The target is a bacterial CpXC domain-containing protein: MLPGPDQVITCPHCGFLAKQRTLISGNTIGAILWSDGKLEAPMLPEFPAVVRCRGCKRFYWVDEARVKGEIEPFGYQSQHLELQRAEYTQHLTIDEYIEALDTGVGSDMQKERYLRVHFWWAVNDLVRGNANAQIPVRYIQKLRENLAKLSVLLDENDPNERIMKAEIARETGDFTRAIQLLEDVPAEFKWVADSLMELSKKKNSLVTQLRPD

The starting design is a 94-residue minibinder: MSYFILDLAGEEVYEEMKKILGWPALLREPKPLSPSQKKLAIEEMRILQKLMSKEEIKELLFKELKRLTGASDERLREVVDRAVDLAEEVVKKN

Predicted structure:
């Protein structure tokens, strides 16, 4: 894994500085693919696209923030101490995703999809690989509302999005709908579809590790 | 390693990658590299080209992606070949 330069960005609301990590070269060593589409890859990390400003507490999209400068990887940075002191961006917490969705920061379909997918993954992170874990009761209704709205955004005629709709149905207990959505997928997706079909027939609603063997 | 080559190849191969990588590719929206990220990715590709033949680069990428797809070897090779060719074109232009 080869890190890229840190980008120092400014909050578009108040100008507070943050550092965004970047990656030049990564790989899939040790990666785990999950049924909800999350790729857990320690050597290929995903960096947040939406963040909460530490100064004014408003949400903003990283790619809409002005870049003030960059900090080279592996080097000593003696210039611009202000830039070096900026704290790193962090992924939103579950509660912050709920707040971001409620405040309308997902202003277009692409942004809304990003927020709904990452909220879904953040809640599933509480239970991944732990059959004894349960989603906290306080998140259950919000997650179900989120998944219903996410499913509406997805195009059943696109095989990728149809499989995503099927996983949503499976995780919410609508196994009949999940099975229907998984039929007649293209050959390249059959490995995913067969795995989710088997889980659906067993009435298994748990987010599950997938392997394309 | 495989992802900086795919990022250099850009949108021209993205739709093909979606078809063979399956639904994980759908959930990762393509993002253009910043000018600084692109410069460093090009340098990384140049270093890789000095260390490995084009065929060795293609084989490296193929082996890495094979673990993430149910596509036939033939189909995966076609997409890998195209991605490496496009990444090399980006390097030549810069």
């Amino acid at each position: 894994m080869l890190p890229g330069p840190d980008q120092v960005i400014t909050c578009p609301h108040c100008g507070f500085l943050a550092k965004q990590r970047t990656l030049i070269s990564g790989n899939t060593i040790g990666a785990i693919l999950w049924s909800d589409g999350k790729l857990e890859a320690p050597m290929l990390p995903e960096f947040p696209a939406v963040v909460r400003c530490r100064g004014c507490k408003r949400f903003y999209w990283v790619d809409e923030a002005r870049v003030k400068g960059e900090i080279e990887p592996f080097g000593y940075q003696s210039q611009h101490l202000e830039l070096q002191r900026a704290e790193y961006t962090q992924h939103l917490t579950i509660d912050e995703y709920i707040e971001a969705l409620d405040t309308g920061v997902g202003s277009d379909m692409q942004k809304e999809r990003y927020l709904r997918v990452h909220f879904w993954w953040a809640v599933n992170d509480l239970v991944r690989g732990n059959a004894n874990a349960q989603i906290p009761v306080r998140y259950i209704q919000k997650l179900r509302e989120n998944l219903a709205k996410l499913s509406v955004l997805l195009d059943e005629n696109d095989p990728n999005e149809r499989i995503m709709k099927a996983e949503i149905a499976r995780e919410t207990g609508d196994f009949t709908r999940a099975i229907q959505l998984l039929e007649d997928v293209p050959a390249e997706f059959k490995w995913v579809a067969d795995s989710l079909m088997e889980l659906s027939k067993k009435k298994n609603s748990l987010v599950t590790q997938l392997r394309p063997d | 390693m495989s992802y900086f080559i795919l990022d250099l190849a850009g949108e021209e191969v993205y739709e093909e990658m979606k078809k063979i990588l399956g639904w994980p590719a759908l959930l990762r929206e393509p993002k253009p590299l910043s000018p600084s990220q692109k410069k460093l990715a090009i340098e990384e590709m140049r270093i890789l080209q000095k260390l490995m033949s084009k065929e060795e680069i293609k084989e490296l990428l193929f082996k890495e992606l094979k673990r993430l797809t149910g596509a036939s070897d033939e189909r995966l090779r076609e997409v890998v070949d195209r991605a490496v060719d496009l990444a090399e074109e980006v390097v030549k232009k810069n």

The site has two main parts. Binder helices 1, 3 and 4 meet a target loop running from T22 to T28, while a binder loop carrying W23 lies against target L33, S35 to G37, I163 and M164. All structures and binding effects described here are computed, not measured.

## Variant 1

With W23Y, P24S and R67K, predicted binding stays about level. Tyrosine keeps most of the tryptophan's packing and adds a hydrogen bond to the backbone of target S35. K67 bonds to target T28, but binder positions 23 and 24 both let go of target L33. Gains and losses may cancel, and the starting sequence remains the working design.

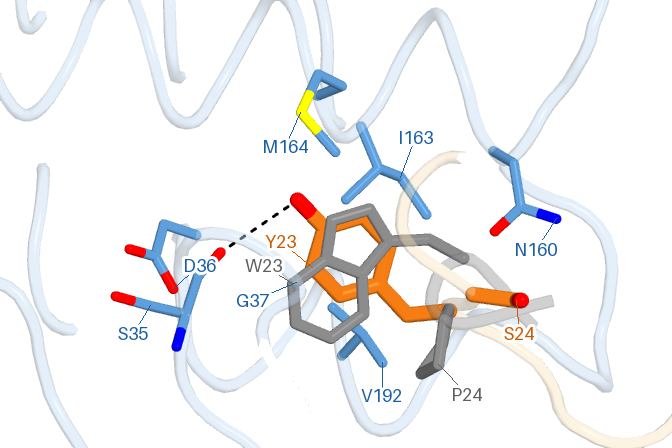
W23Y and P24S near target S35, I163 and M164, with old side chains gray, new ones orange and target residues blue. The close-ups each come from a single predicted structure, whose polar contacts are dashed; the text goes by what most predictions agree on, which may be fewer bonds.

## Variant 2

Together, K19P, Q37A and E44A decrease the binder's predicted affinity. No reliable complex emerges, so the cause is uncertain. Alanine removes the side chain that rested on target T22 and I24 from position 37, and proline may disrupt helix 2. None is kept.

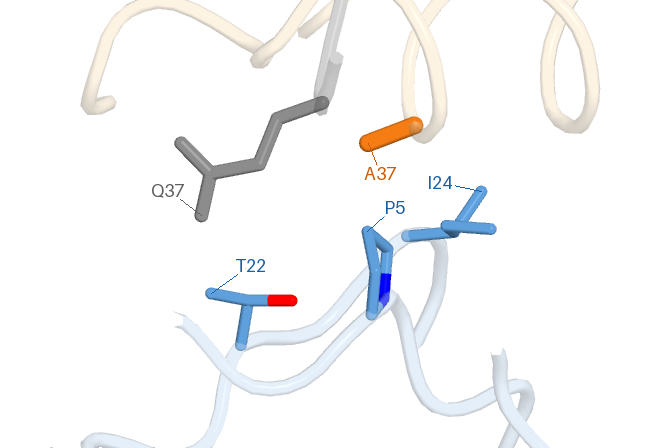
Q37A beside target P5, T22 and I24.

## Variant 3

When introduced into this binder, L27V, S34T and Q37L improve modelled binding. L37 covers target T22 and I24 as glutamine did, T34 grazes target Q7, and the smaller V27 retains only target W121. Elsewhere, binder Y3, E64 and R67 gain contacts with target T28, so the benefit may be indirect. This becomes the working design.

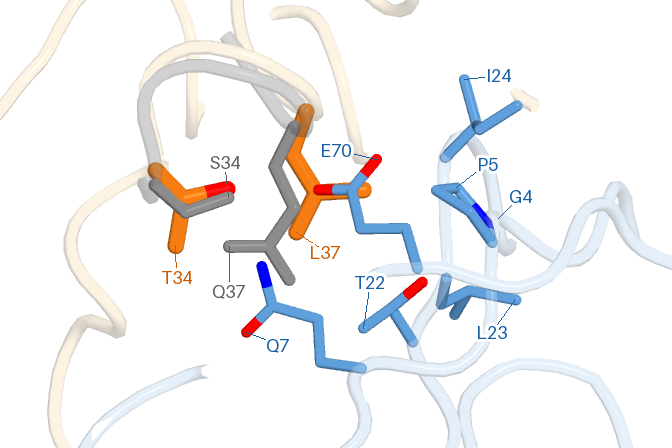
Q37L and S34T among target Q7, T22, I24 and E70.

## Variant 4

Next is A25G; relative to the working design, predicted binding improves. The alanine had no lasting contact, and glycine only brushes target G37. However, binder K18 now reaches target N160, and the backbones of binder L21 and E64 bond to target W191 and T28, respectively. Glycine permits backbone angles that alanine disfavors, which may help the loop settle. A25G is carried forward.

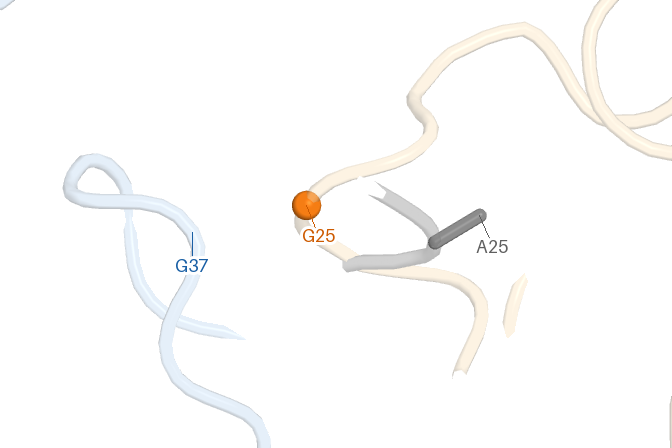
A25G near target G37, with the old binder laid onto the new pose.

## Variant 5

The pair K18H and E44G reads as a large loss for predicted binding, with no dependable pose. K18H replaces the lysine lying against target N160. E44 made little contact, but glycine there may destabilize helix 3. Either could be responsible, and both are dropped.

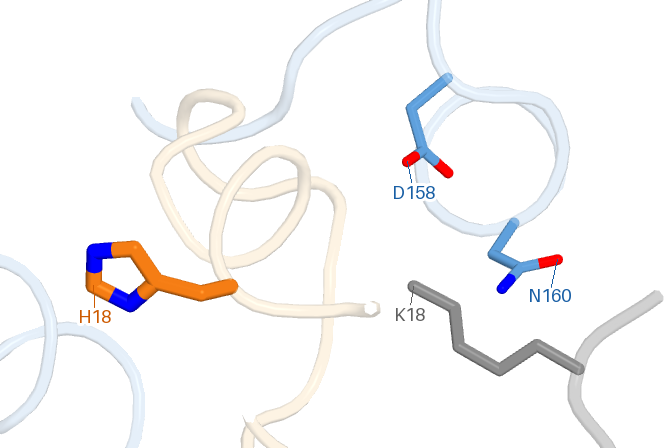
K18H near target D158 and N160, with the variant laid onto the earlier pose.

## Variant 6

With L37Y, computed binding falls sharply. Leucine sat against target T22 and I24, whereas the variant cannot be placed with confidence. A bulky aromatic ring plausibly fails to fit against this loop, and the working design keeps leucine.

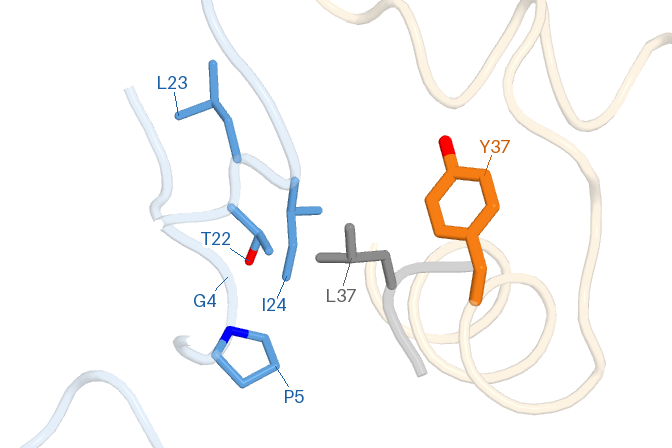
L37Y beside target P5, T22, L23 and I24.

## Variant 7

Combining W23Y, L26G and L37Q greatly decreases expected affinity. Y23 again bonds to target S35, and Q37 still meets target T22 and I24. Glycine gives up the packing of L26 against target L33, G37 and W191, and losses elsewhere include the salt bridge from binder R75 to target E188. No single substitution can be blamed, and the set is discarded.

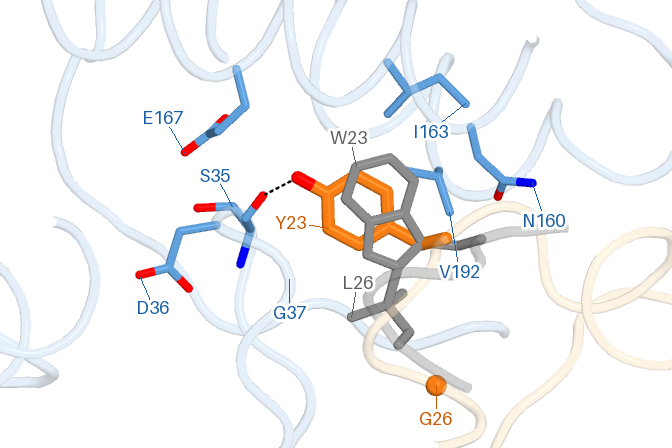
W23Y and L26G with target S35, G37, I163 and V192.

## Variant 8

Placed in helix 3, A41P severely impairs predicted binding and leaves no credible complex. Alanine only skimmed target I24, so lost packing is an unlikely cause. Proline lacks the backbone NH that a helix needs and probably distorts this one. Alanine stays.

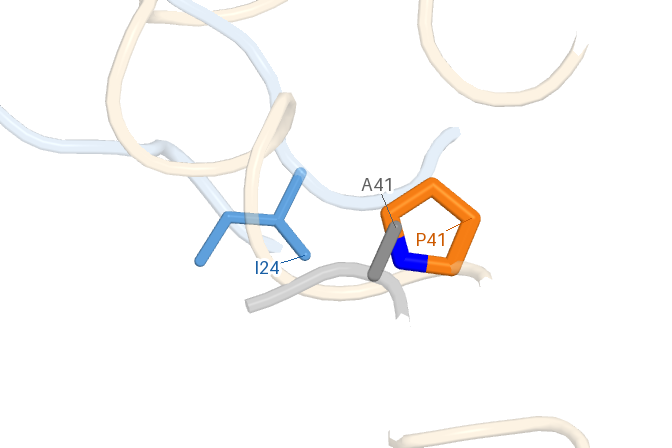
A41P near target I24, with the variant laid onto the earlier pose.

## Variant 9

For W23P with L40V, modelled binding deteriorates greatly, and no trustworthy pose is found. Proline removes the ring that lay on target G37, I163 and M164, while valine shortens the side chain covering target P5 and I24. Both parts of the interface may suffer, and neither substitution is kept.

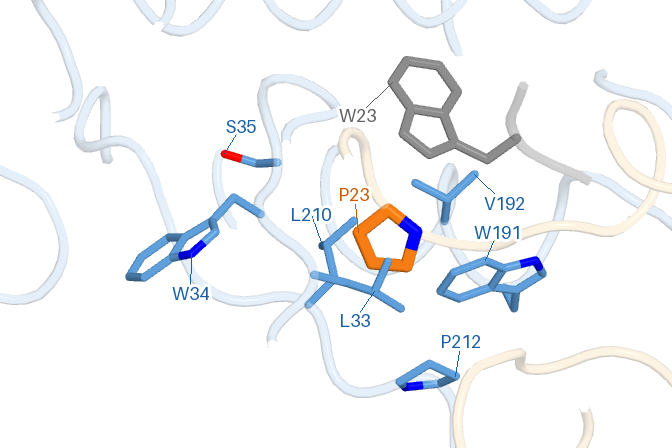
W23P near target L33, S35, W191 and V192, with the variant laid onto the earlier pose.

## Variant 10

P24A with L68F is close to a non-event for predicted binding. F68 adds target L33 to the leucine's contacts with target T28 and L39, while A24 loosens its hold on target N160. Hydrogen bonds elsewhere are both made and broken, suggesting an even trade. The working design stands.

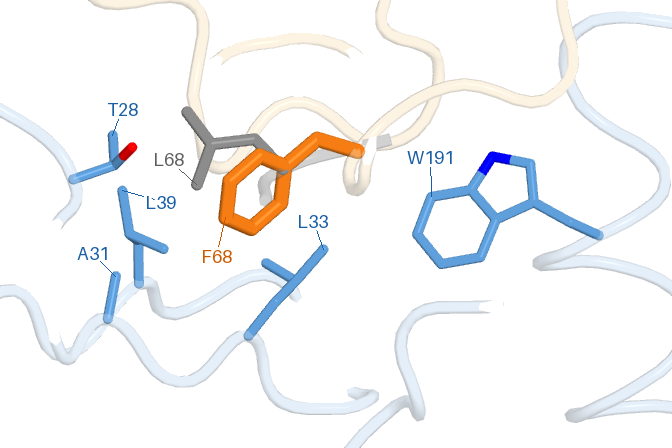
L68F among target T28, L33, L39 and W191.

## Variant 11

With I20V, R67K and D85E, computed binding stays roughly put. Position 20 only grazes target E188, and position 85 has no stable contact in either form. K67 loses the arginine's packing on target T28, perhaps offset by a new backbone bond between binder Y3 and target G26. Nothing is carried forward.

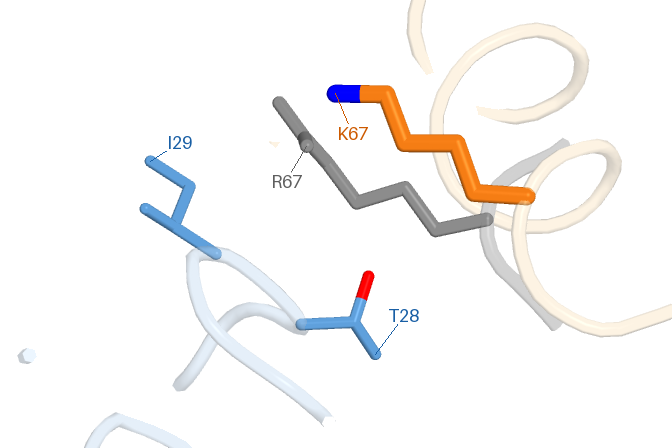
R67K beside target T28 and I29.

## Variant 12

The L21D and L26Y substitutions strongly decrease predicted affinity, and the binder docks differently. Position 21 loses its backbone bond to target W191, and position 26 moves from target L33, G37 and W191 to target R113, V117, W121 and M164. New contacts need not be gains when the whole pose shifts. Both are set aside.

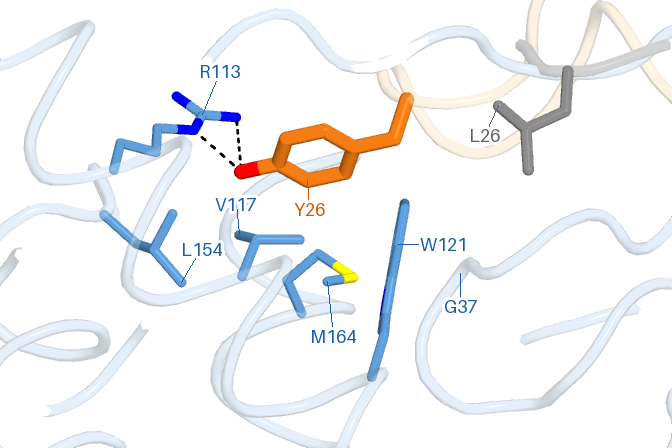
L26Y near target R113, V117, W121 and M164, with the old binder laid onto the new pose.

## Variant 13

Introduced together, W23Y and A41M improve modelled binding. Y23 retains target G37, I163 and M164, adds packing on target S35 and D36, and forms hydrogen bonds with target S35 and N160. Methionine's flexible, nonpolar chain settles on target I24, which alanine hardly reached. Earlier variants with W23Y brought no gain, so M41 or the combination may matter. Both enter the working design.

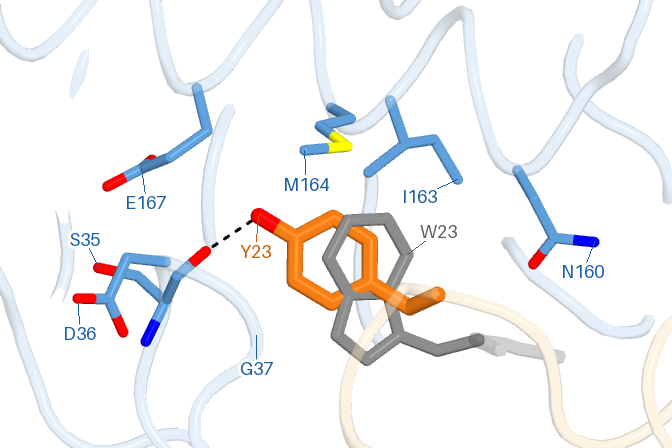
W23Y among target S35, D36, G37, N160, I163 and M164.

## Variant 14

Next come M1L and E44D; predicted binding deteriorates badly. The local contacts do not explain this: L1 keeps its backbone bond to target S25 and adds one to target G26, and position 44 stays marginal. Farther off, binder Y23 loses target M164 and binder L68 loses target L39, which may contribute. The pair is dropped.

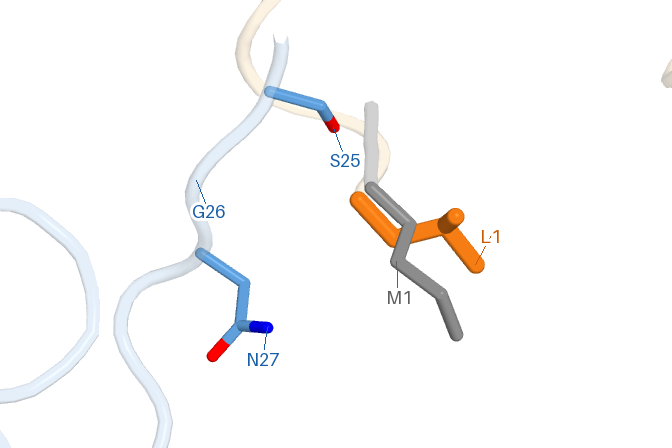
M1L beside target S25, G26 and N27.

## Variant 15

The set I20V, L26G and R67K looks about neutral for computed binding. V20 remains peripheral, G26 abandons target L33 and W191, and K67 keeps contact with target T28 while adding a hydrogen bond to it. The leucine at 26 thus seems dispensable in this setting, but the working design is unchanged.

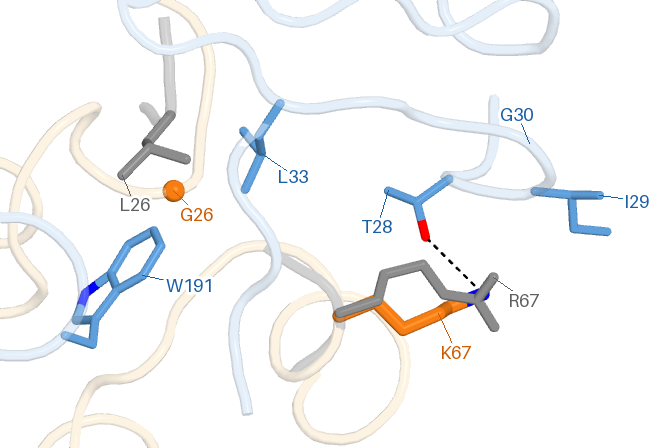
R67K and L26G with target T28, I29, L33 and W191.

## Variant 16

With L26G, K31R and L37Q, predicted binding goes up. Lysine at 31 bonded only to the backbone of target F47. Arginine, with its broad, charged guanidinium group, keeps that bond, adds others to target Q20 and P48, rests on target A49 and forms a salt bridge with target D63. Q37 preserves the leucine's packing and bonds to the backbone of target L23, while G26 makes only light contact. R31 is a plausible driver, though it is never tested alone. All three are kept.

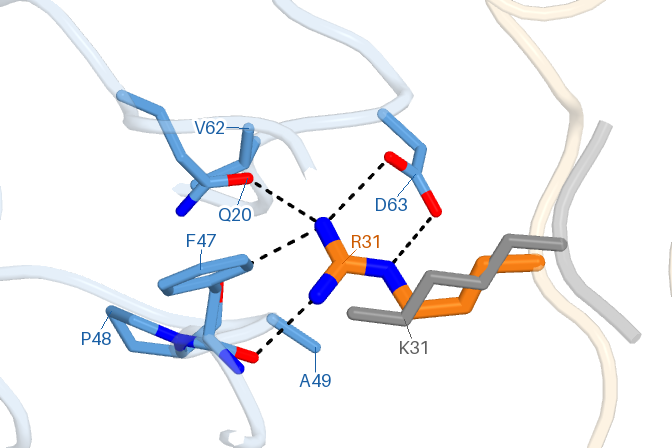
K31R among target Q20, F47, P48, A49 and D63.

## The resulting design

Variant 16 is the best overall: MSYFILDLAGEEVYEEMKKILGYPGGVREPRPLTPSQKKLMIEEMRILQKLMSKEEIKELLFKELKRLTGASDERLREVVDRAVDLAEEVVKKN

It carries W23Y, A25G, L26G, L27V, K31R, S34T and A41M, with position 37 back to glutamine. Its interface is confidently modelled, and its predicted binding is far better than the starting design's. It contains all three substitutions that fared so poorly in variant 7, now joined by M41 and R31, which shows how much a substitution depends on its surroundings.

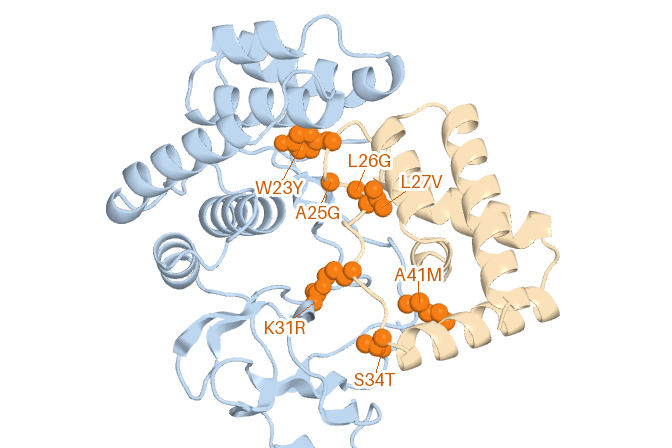
The final complex, with the target pale blue, the binder pale orange and side chains that differ from the start as orange spheres.

## What this target wants

The predictions favor an aromatic residue at binder position 23, against target G37, I163 and M164; tyrosine can also bond to the backbone of target S35. They favor glycine at 25 and, in the combination tried, arginine at 31 facing target D63. Around target I24, the preferred binder residues are glutamine or leucine at 37, leucine at 40 and methionine at 41. In the best model, polar binder E64 and R67 hold target T28, and binder R75 pairs with target E188.

The clearest thing to avoid is tyrosine at 37 or proline at 41, each predicted to be very harmful alone. Proline at 19 or 23, aspartate at 21 and replacements of binder E44 also warrant caution, though each appears only alongside other substitutions.